The target is a DUF1488 family protein from Ramlibacter, or possibly one domain of it. The binding site is formed by a helix near its C-terminus, the loop that follows, and nearby strands.

Target sequence: MERIEGPVHGHYLAAYTVASNEGHYGYAKICVRKPECVWETASAVFKVAAGPFNNEASALTRVIDKAAQELREASEWQVLWDFACP

The starting design is a helical minibinder of 74 residues: SEEVERAVLEKAKEIMENTSSGLVAVNSAKNIVKIYRKNGLRMSEEFLKEVLEIFRKQPPDTLRRIERILRQVQ

Computed backbone of the complex, before any changes:
């Protein structure tokens, strides 16, 4: 199961699921440009994982939500860095 | 540049004491590099080890990436 989500805080999410004997894992690549497909790697700057979950839809939704939370937090902390050092 | 080193350590410490996010950690390392480049500075091996200690709770893969980023300004 695959999804491209965005824009989210100036980024795009390329998400997919992987089935295992433990359940379904979600993975989301955080991309600086909109990828044409989930398997494009050139724009990815970070990867988030979540799981296992009982089904693919939950794995996909939960990992997308987790990646979005990572981006929100990174955006909030960037303000501290944007105050110039000496 | 003791002033820049102190500022960088204080900012990174404040951030990483309040979050466990790997993306925040990697972005912090990138910002440190940006500051060093803007100021024409090189990071000593001793200071690099001090900075890496701030990120000590990060997973091994994240720590390796942070170290690789920081070494860009040695």
């Amino acid at each position: 199961m695959e999804r491209i989500e965005g824009p989210v805080h100036g980024h795009y999410l390329a998400a997919y699921t992987v089935a295992s004997n433990e359940g379904h894992y979600g993975y989301a690549k955080i991309c600086v440009r909109k990828p044409e497909c989930v398997w494009e790697t050139a724009s990815a700057v970070f990867k988030v994982a979540a799981g296992p979950f009982n089904n693919e839809a939950s794995a996909l939704t939960r990992v997308i939500d987790k990646a979005a939370q990572e981006l929100r937090e990174a955006s909030e902390w960037q303000v501290l860095w944007d105050f110039a050092c000496p | 540049s003791e002033e820049v080193e102190r500022a960088v350590l204080e900012k990174a410490k404040e951030i990483m004491e309040n979050t466990s996010s790997g993306l925040v950690a990697v972005n912090s390392a990138k910002n440190i590099v940006k500051i060093y480049r803007k100021n024409g500075l090189r990071m000593s091996e001793e200071f690099l080890k001090e900075v890496l200690e701030i990120f000590r709770k990060q997973p091994p893969d994240t720590l390796r990436r942070i170290e690789r980023i920081l070494r860009q300004v040695q």

The target's helix presents Glu70, Leu71, Glu73, Ala74, Trp77, Gln78, Leu80 and Trp81. Its loop runs from Phe83 to Pro86, and its strands contribute Ile30, Val45 and Phe46. All structures and outcomes here come from computational prediction, and real binding may differ. Each trial changes the binder and is compared with the template, the best design so far.

Problem 1. Binder Glu14, in helix 1, only grazes target Trp77 and Leu80. Would the E14I variant be predicted to bind better or worse than the template?

Solution. Better, and E14I joins the template. Ile14 rests against target Trp77. A nonpolar side chain probably suits this greasy patch better than a carboxylate does.

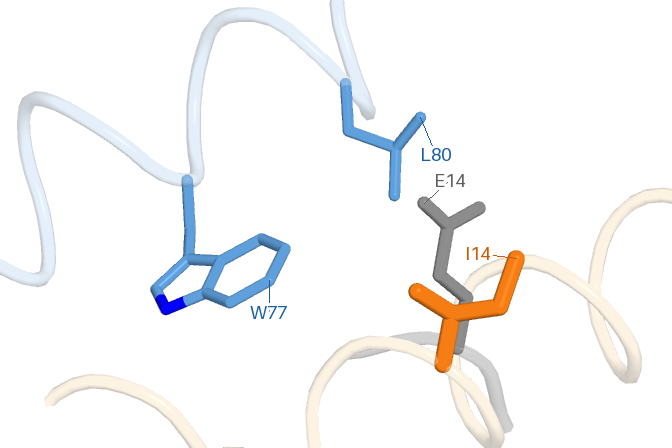
E14I beside target Trp77 and Leu80, with the old side chain gray, the new one orange and target residues blue. Dashes in these pictures mark polar contacts in a single prediction; the text counts only contacts that most of the models share.

Problem 2. Binder Asn18 touches target Trp77. In binder helix 2, Leu23 contacts target Phe46, Glu70, Leu71 and Ala74, and Val24 contacts Glu73, Ala74 and Trp77. Claim: the N18M, L23P, V24F variant and the template are predicted to bind about equally. True or false?

Solution. False; predicted binding is far worse, and the model cannot place the binder reliably. Proline cannot donate the backbone hydrogen bond Leu23 gives target Glu70, and phenylalanine may crowd the target's helix, but no change is tested alone.

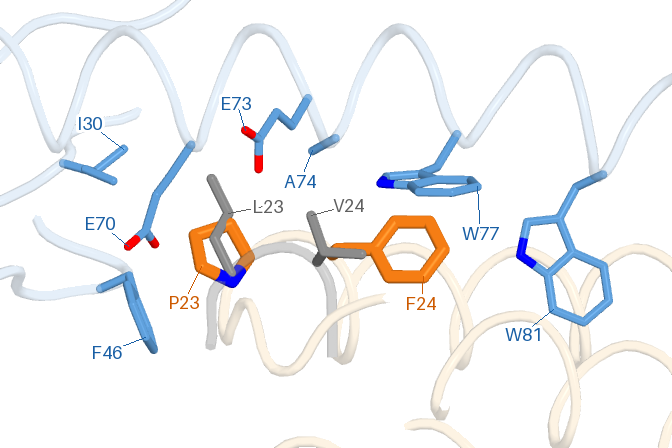
L23P and V24F near target Phe46, Glu70, Ala74 and Trp77.

Problem 3. Binder Lys11 hydrogen-bonds to the backbone of target Leu80 and Phe83. Binder Gly22 skims target Phe46 and Glu70, beside the well-nestled Leu23. Do the predictions support prioritizing K11W, G22F and L23F together?

Solution. No; predicted binding falls sharply. Trp11 touches target Trp81 and Ala84 but makes neither hydrogen bond. Both new phenylalanines meet target Phe46, and Phe23 also reaches Ile30. The extra aromatic contact may not repay lost bonds or crowding.

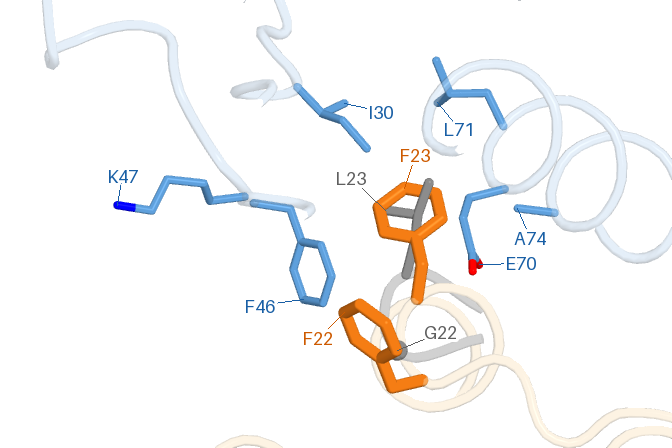
L23F and G22F near target Ile30, Phe46, Glu70 and Leu71.

Problem 4. Binder Ser21, in the loop between helices 1 and 2, hydrogen-bonds to target Glu70. Is predicted binding better after S21D, or not?

Solution. It is not; it is worse. Asp21 loses the bond and puts a negative charge close to target Glu70 and Glu73, which probably repel it.

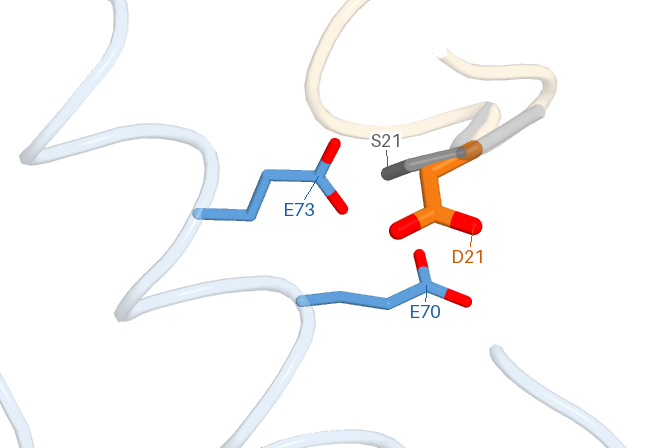
S21D beside target Glu70 and Glu73.

Problem 5. Binder Val24 lies against target Glu73, Ala74 and Trp77. Binder Asn31 hydrogen-bonds to target Gln78, and binder Arg65, in helix 4, to the backbone of target Val45. Is the V24N, N31L, R65Y variant expected to bind more tightly than the template?

Solution. No, far less tightly, and no dependable bound arrangement emerges. Putting a polar group in a nonpolar contact and replacing two hydrogen-bonding residues could each contribute.

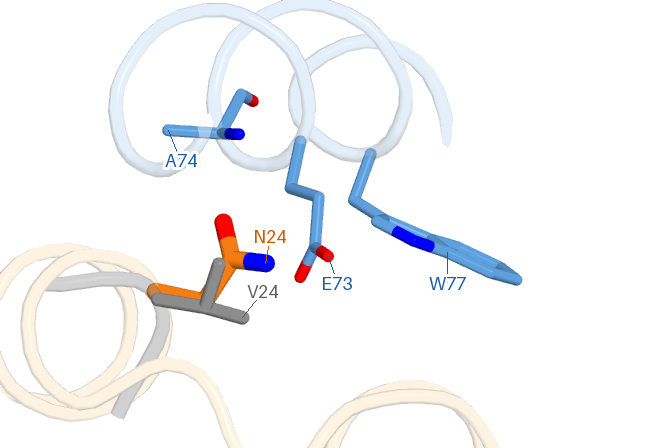
V24N near target Glu73, Ala74 and Trp77.

Problem 6. Besides its two backbone bonds, binder Lys11 leans on target Leu80, Trp81 and Cys85. Is any binding benefit predicted from K11R?

Solution. Neither benefit nor harm, so Lys11 stays. Arg11 still touches target Leu80 and Trp81 and bonds to the backbone of Ala84 instead. Either long, basic side chain seems able to reach carbonyls where the target's helix ends.

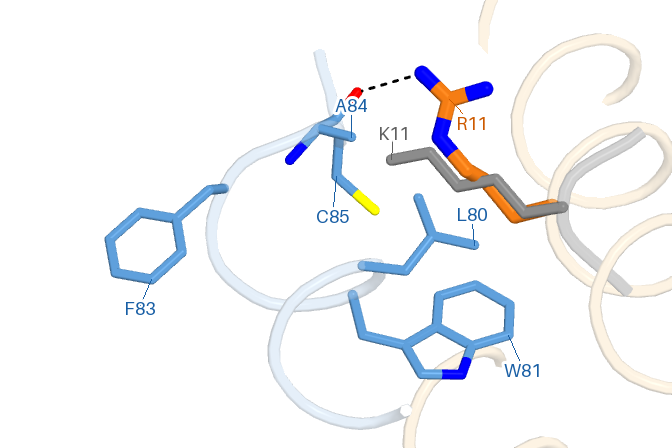
K11R with target Leu80, Trp81, Phe83, Ala84 and Cys85.

Problem 7. Binder Ile14 rests against target Trp77. Would the I14L variant be predicted to bind better or worse than the template?

Solution. Neither; about the same, and Ile14 stays. Leu14 merely brushes target Leu80. The earlier gain may therefore owe more to replacing glutamate with a nonpolar residue than to one particular contact.

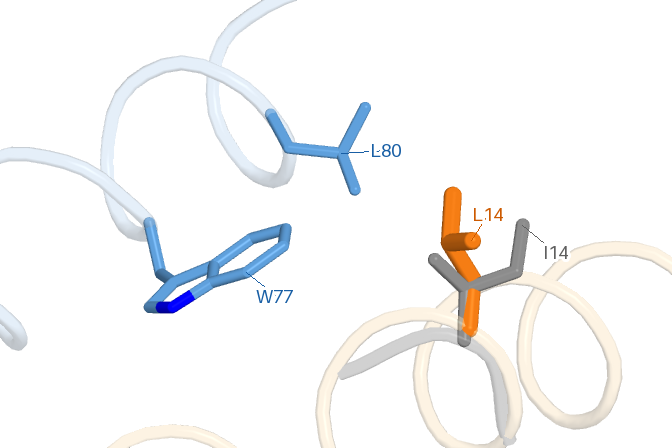
I14L beside target Trp77 and Leu80.

Problem 8. Binder Ile15 spans target Trp77, Leu80 and Trp81, Asn18 touches target Trp77, and Ser28 hydrogen-bonds to target Trp81. Claim: the I15V, N18A, S28N variant and the template have about equal predicted binding. True or false?

Solution. False; the variant is predicted to bind worse. Ala18 and Asn28 preserve their predecessors' contacts, while Val15 reaches only target Trp77. Reduced nonpolar coverage is a plausible cause, though it is not isolated.

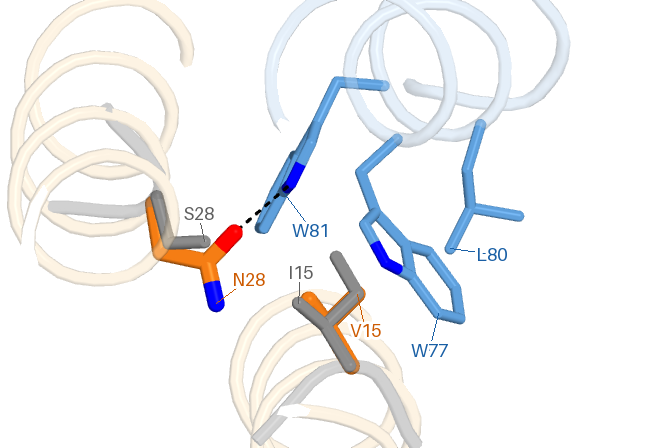
I15V and S28N near target Trp77, Leu80 and Trp81.

Problem 9. Binder Ala7, in helix 1, touches target Pro86. In binder helix 2, Ser28 bonds to target Trp81, and Ile35 contacts target Trp81 and Cys85. On predicted binding, should A7F, S28T and I35V together be prioritized?

Solution. Yes; predicted binding rises, and all three enter the template. Phe7 spreads over target Trp81, Ala84, Cys85 and Pro86. Val35 meets target Cys85 and Pro86, and binder Lys38 gains a bond to the Pro86 backbone. Thr28 hardly contacts target Trp81, and binder Ala12 and Ile15 lose touch with it. Better coverage of the target's loop probably outweighs such losses, but the credit belongs to the set.

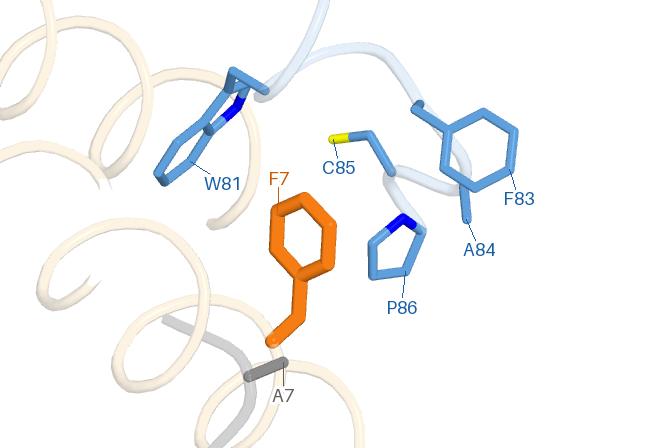
A7F with target Trp81 and the loop from Phe83 to Pro86.

Problem 10. Binder Phe7 covers target Trp81 and the loop. Binder Asn31 and Asn39 hydrogen-bond to target Gln78 and the Pro86 backbone, respectively. Is predicted binding better after F7R, N31H and N39G, or not?

Solution. No, it is far worse. Arg7 and Gly39 make no lasting contact, and His31 touches target Trp81 without bonding to Gln78. Losing the aromatic cover and both bonds likely adds up.

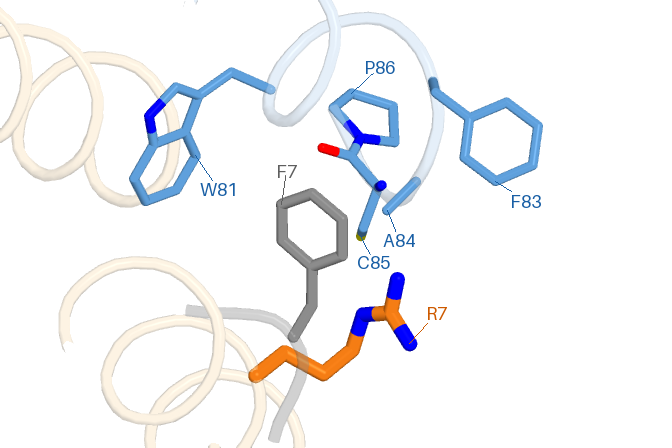
F7R near target Trp81, Ala84, Cys85 and Pro86.

Problem 11. In this template, binder Ile14 only grazes target Trp77 and Leu80. Binder Asn18 touches target Trp77, and Glu50, in helix 3, has no stable target contact. Is the I14L, N18H, E50R variant predicted to bind more tightly?

Solution. No, about as tightly, so the template stands. Leu14 contacts target Leu80 as binder Ile15 lets go of it, His18 stays on target Trp77, and Arg50 remains out of contact. The interface seems largely conserved.

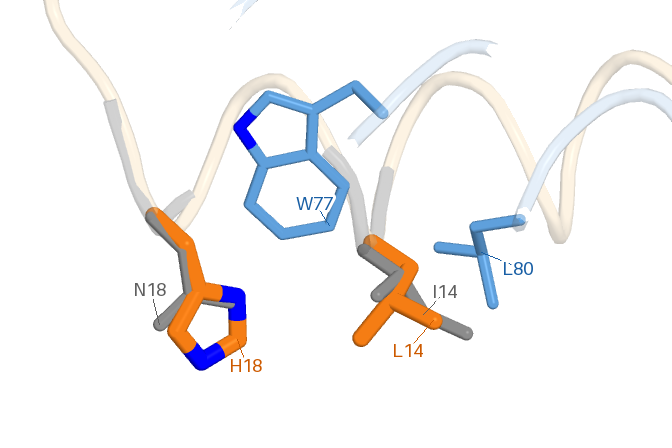
N18H and I14L beside target Trp77 and Leu80.

Problem 12. Binder Val51, in helix 3, makes no sustained contact with the target. Is any binding benefit expected from V51I?

Solution. None; it is a predicted liability. Ile51 makes no such contact either, so the contacts do not explain the result. The added methyl group might disturb the binder's own packing.

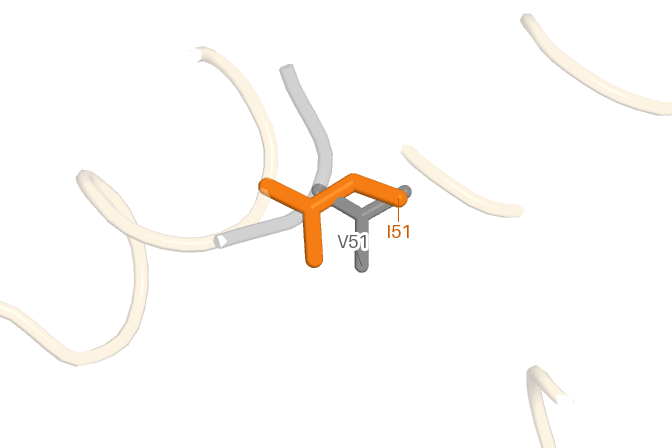
V51I, with no target residue close enough to be drawn.

Problem 13. Binder Lys11 bonds to the backbone of target Leu80 and Phe83, Ile14 skims target Trp77 and Leu80, and Ile66, in helix 4, has no regular target contact. Would K11R, I14L and I66V together make predicted binding better or worse?

Solution. Neither, and none is kept. Arg11 retains both bonds and adds one to the target Trp81 backbone, Leu14 meets target Leu80, and Val66 stays out of contact. These conservative changes appear to do much the same jobs.

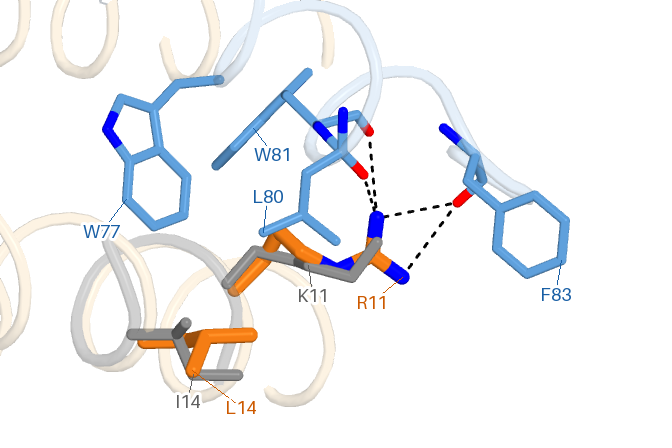
K11R and I14L near target Trp77, Leu80, Trp81 and Phe83.

Problem 14. Binder Ile15 contacts target Trp77 and Leu80, Gly22 skims target Phe46 and Glu70, and Arg65 bonds to the target Val45 backbone. Claim: I15V, G22F and R65E together leave predicted binding about equal. True or false?

Solution. False; it is far worse. Phe22 reaches target Phe46, but Val15 loses target Leu80, and Glu65 cannot donate arginine's hydrogen bond. Binder Lys11 also loses both backbone bonds. The damage may be spread across the interface.

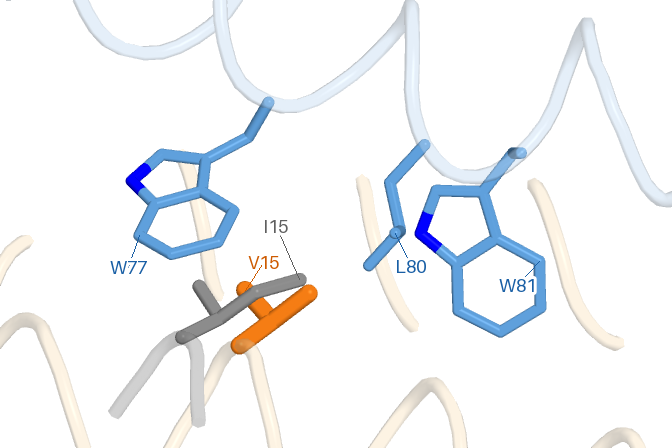
I15V near target Trp77, Leu80 and Trp81.

Problem 15. Binder Lys11 lies along target Leu80 and Trp81, bonding to the Leu80 and Phe83 backbone. Should K11R alone be prioritized on this template?

Solution. There is no particular reason to; predicted binding is essentially unchanged, and Lys11 stays. Arg11 bonds to the backbone of target Leu80, Trp81 and Phe83, but it and binder Ile15 lose their packing against Leu80. Gain and loss may cancel.

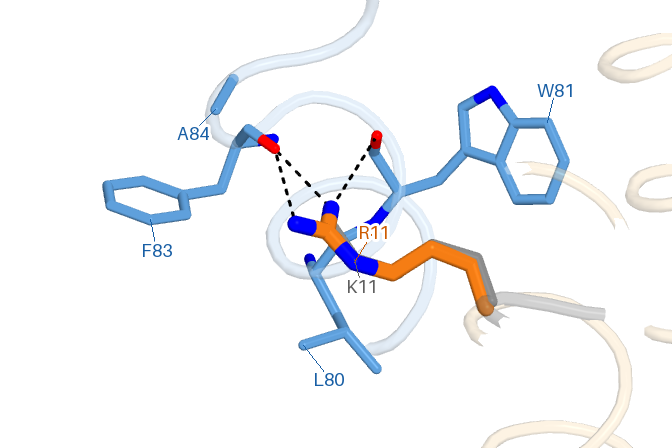
K11R with target Leu80, Trp81, Phe83 and Ala84.

Problem 16. Binder Ser21 bonds to target Glu70, Gly22 skims target Phe46 and Glu70, and Asn27 just brushes target Ala74. Is predicted binding better after S21R, G22M and N27E, or not?

Solution. No, it is worse. Arg21 forms salt bridges with target Glu70 and Glu73, Met22 meets target Phe46, and Glu27 remains marginal. These contacts do not explain the drop. Replacing glycine might strain the start of binder helix 2, but that is not tested alone.

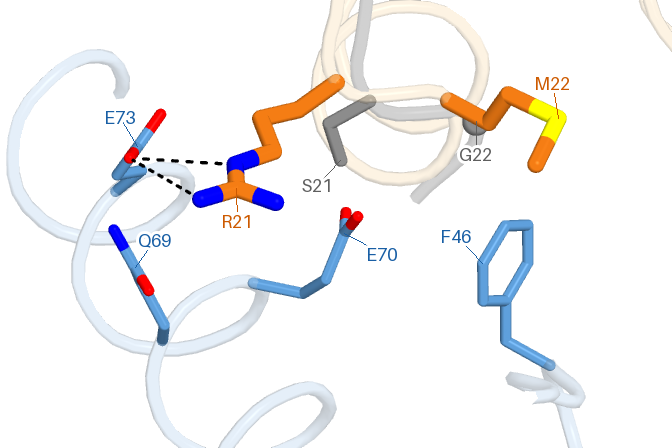
S21R and G22M near target Phe46, Gln69, Glu70 and Glu73.

Problem 17. Binder Asn18 touches target Trp77, Val24 contacts target Glu73, Ala74 and Trp77, and Lys38 bonds to the target Pro86 backbone. Is the N18R, V24T, K38M variant expected to bind more tightly than the template?

Solution. No, much less tightly. Arg18 and Thr24 touch only target Trp77, and Met38 loses the bond, just grazing target Cys85. Binder Val4 and Phe7 also lose target Pro86. A looser hold on both helix and loop is the likely cause.

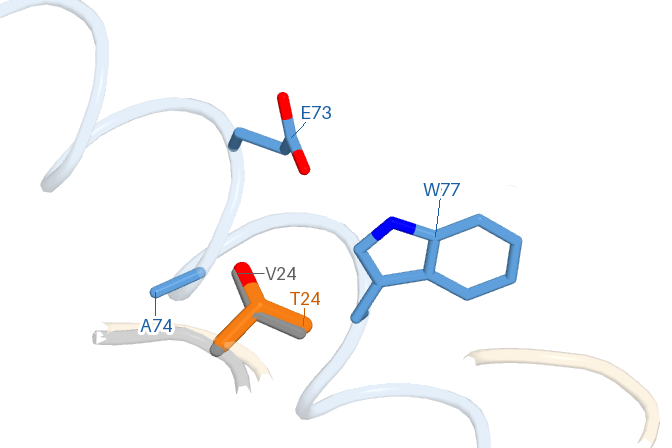
V24T near target Glu73, Ala74 and Trp77.

The best design comes from trial 9 and carries A7F, E14I, S28T and I35V. It is predicted to bind better than the starting design, with a confidently modelled interface.

Final sequence: SEEVERFVLEKAKIIMENTSSGLVAVNTAKNIVKVYRKNGLRMSEEFLKEVLEIFRKQPPDTLRRIERILRQVQ

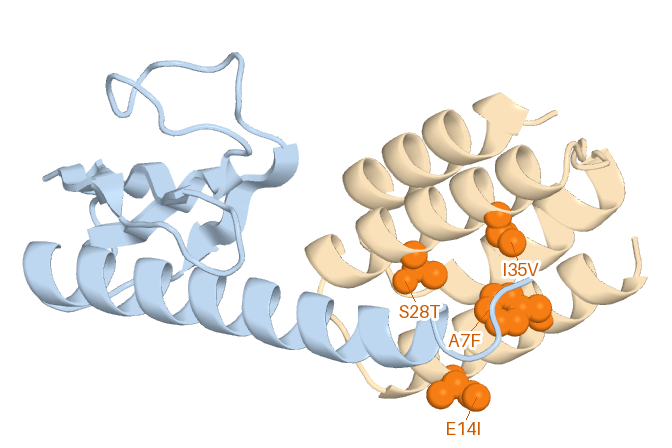
The final complex, with the target pale blue, the binder pale orange and side chains that differ from the start as orange spheres.

The predictions favor nonpolar cover along the target's helix and loop. Binder Leu23 and Val26 meet target Phe46, Ile15 and Val24 meet target Trp77, and Phe7, Ile32 and Val35 cover the stretch from target Trp81 to Pro86. At binder position 14, isoleucine improves on glutamate, and leucine does about as well.

They also favor hydrogen-bond donors around that surface: lysine or arginine at binder position 11, Ser21 facing target Glu70, Asn31 facing Gln78, Lys38 and Asn39 at the target's C-terminus, and Arg65 by the target Val45 backbone.

On their own, aspartate at binder position 21 and isoleucine at 51 are predicted to weaken binding. Combined changes also argue, less conclusively, against shortening binder Ile15, enlarging Gly22, replacing Leu23 with proline or phenylalanine, making Val24 polar or bulky, or giving up Phe7.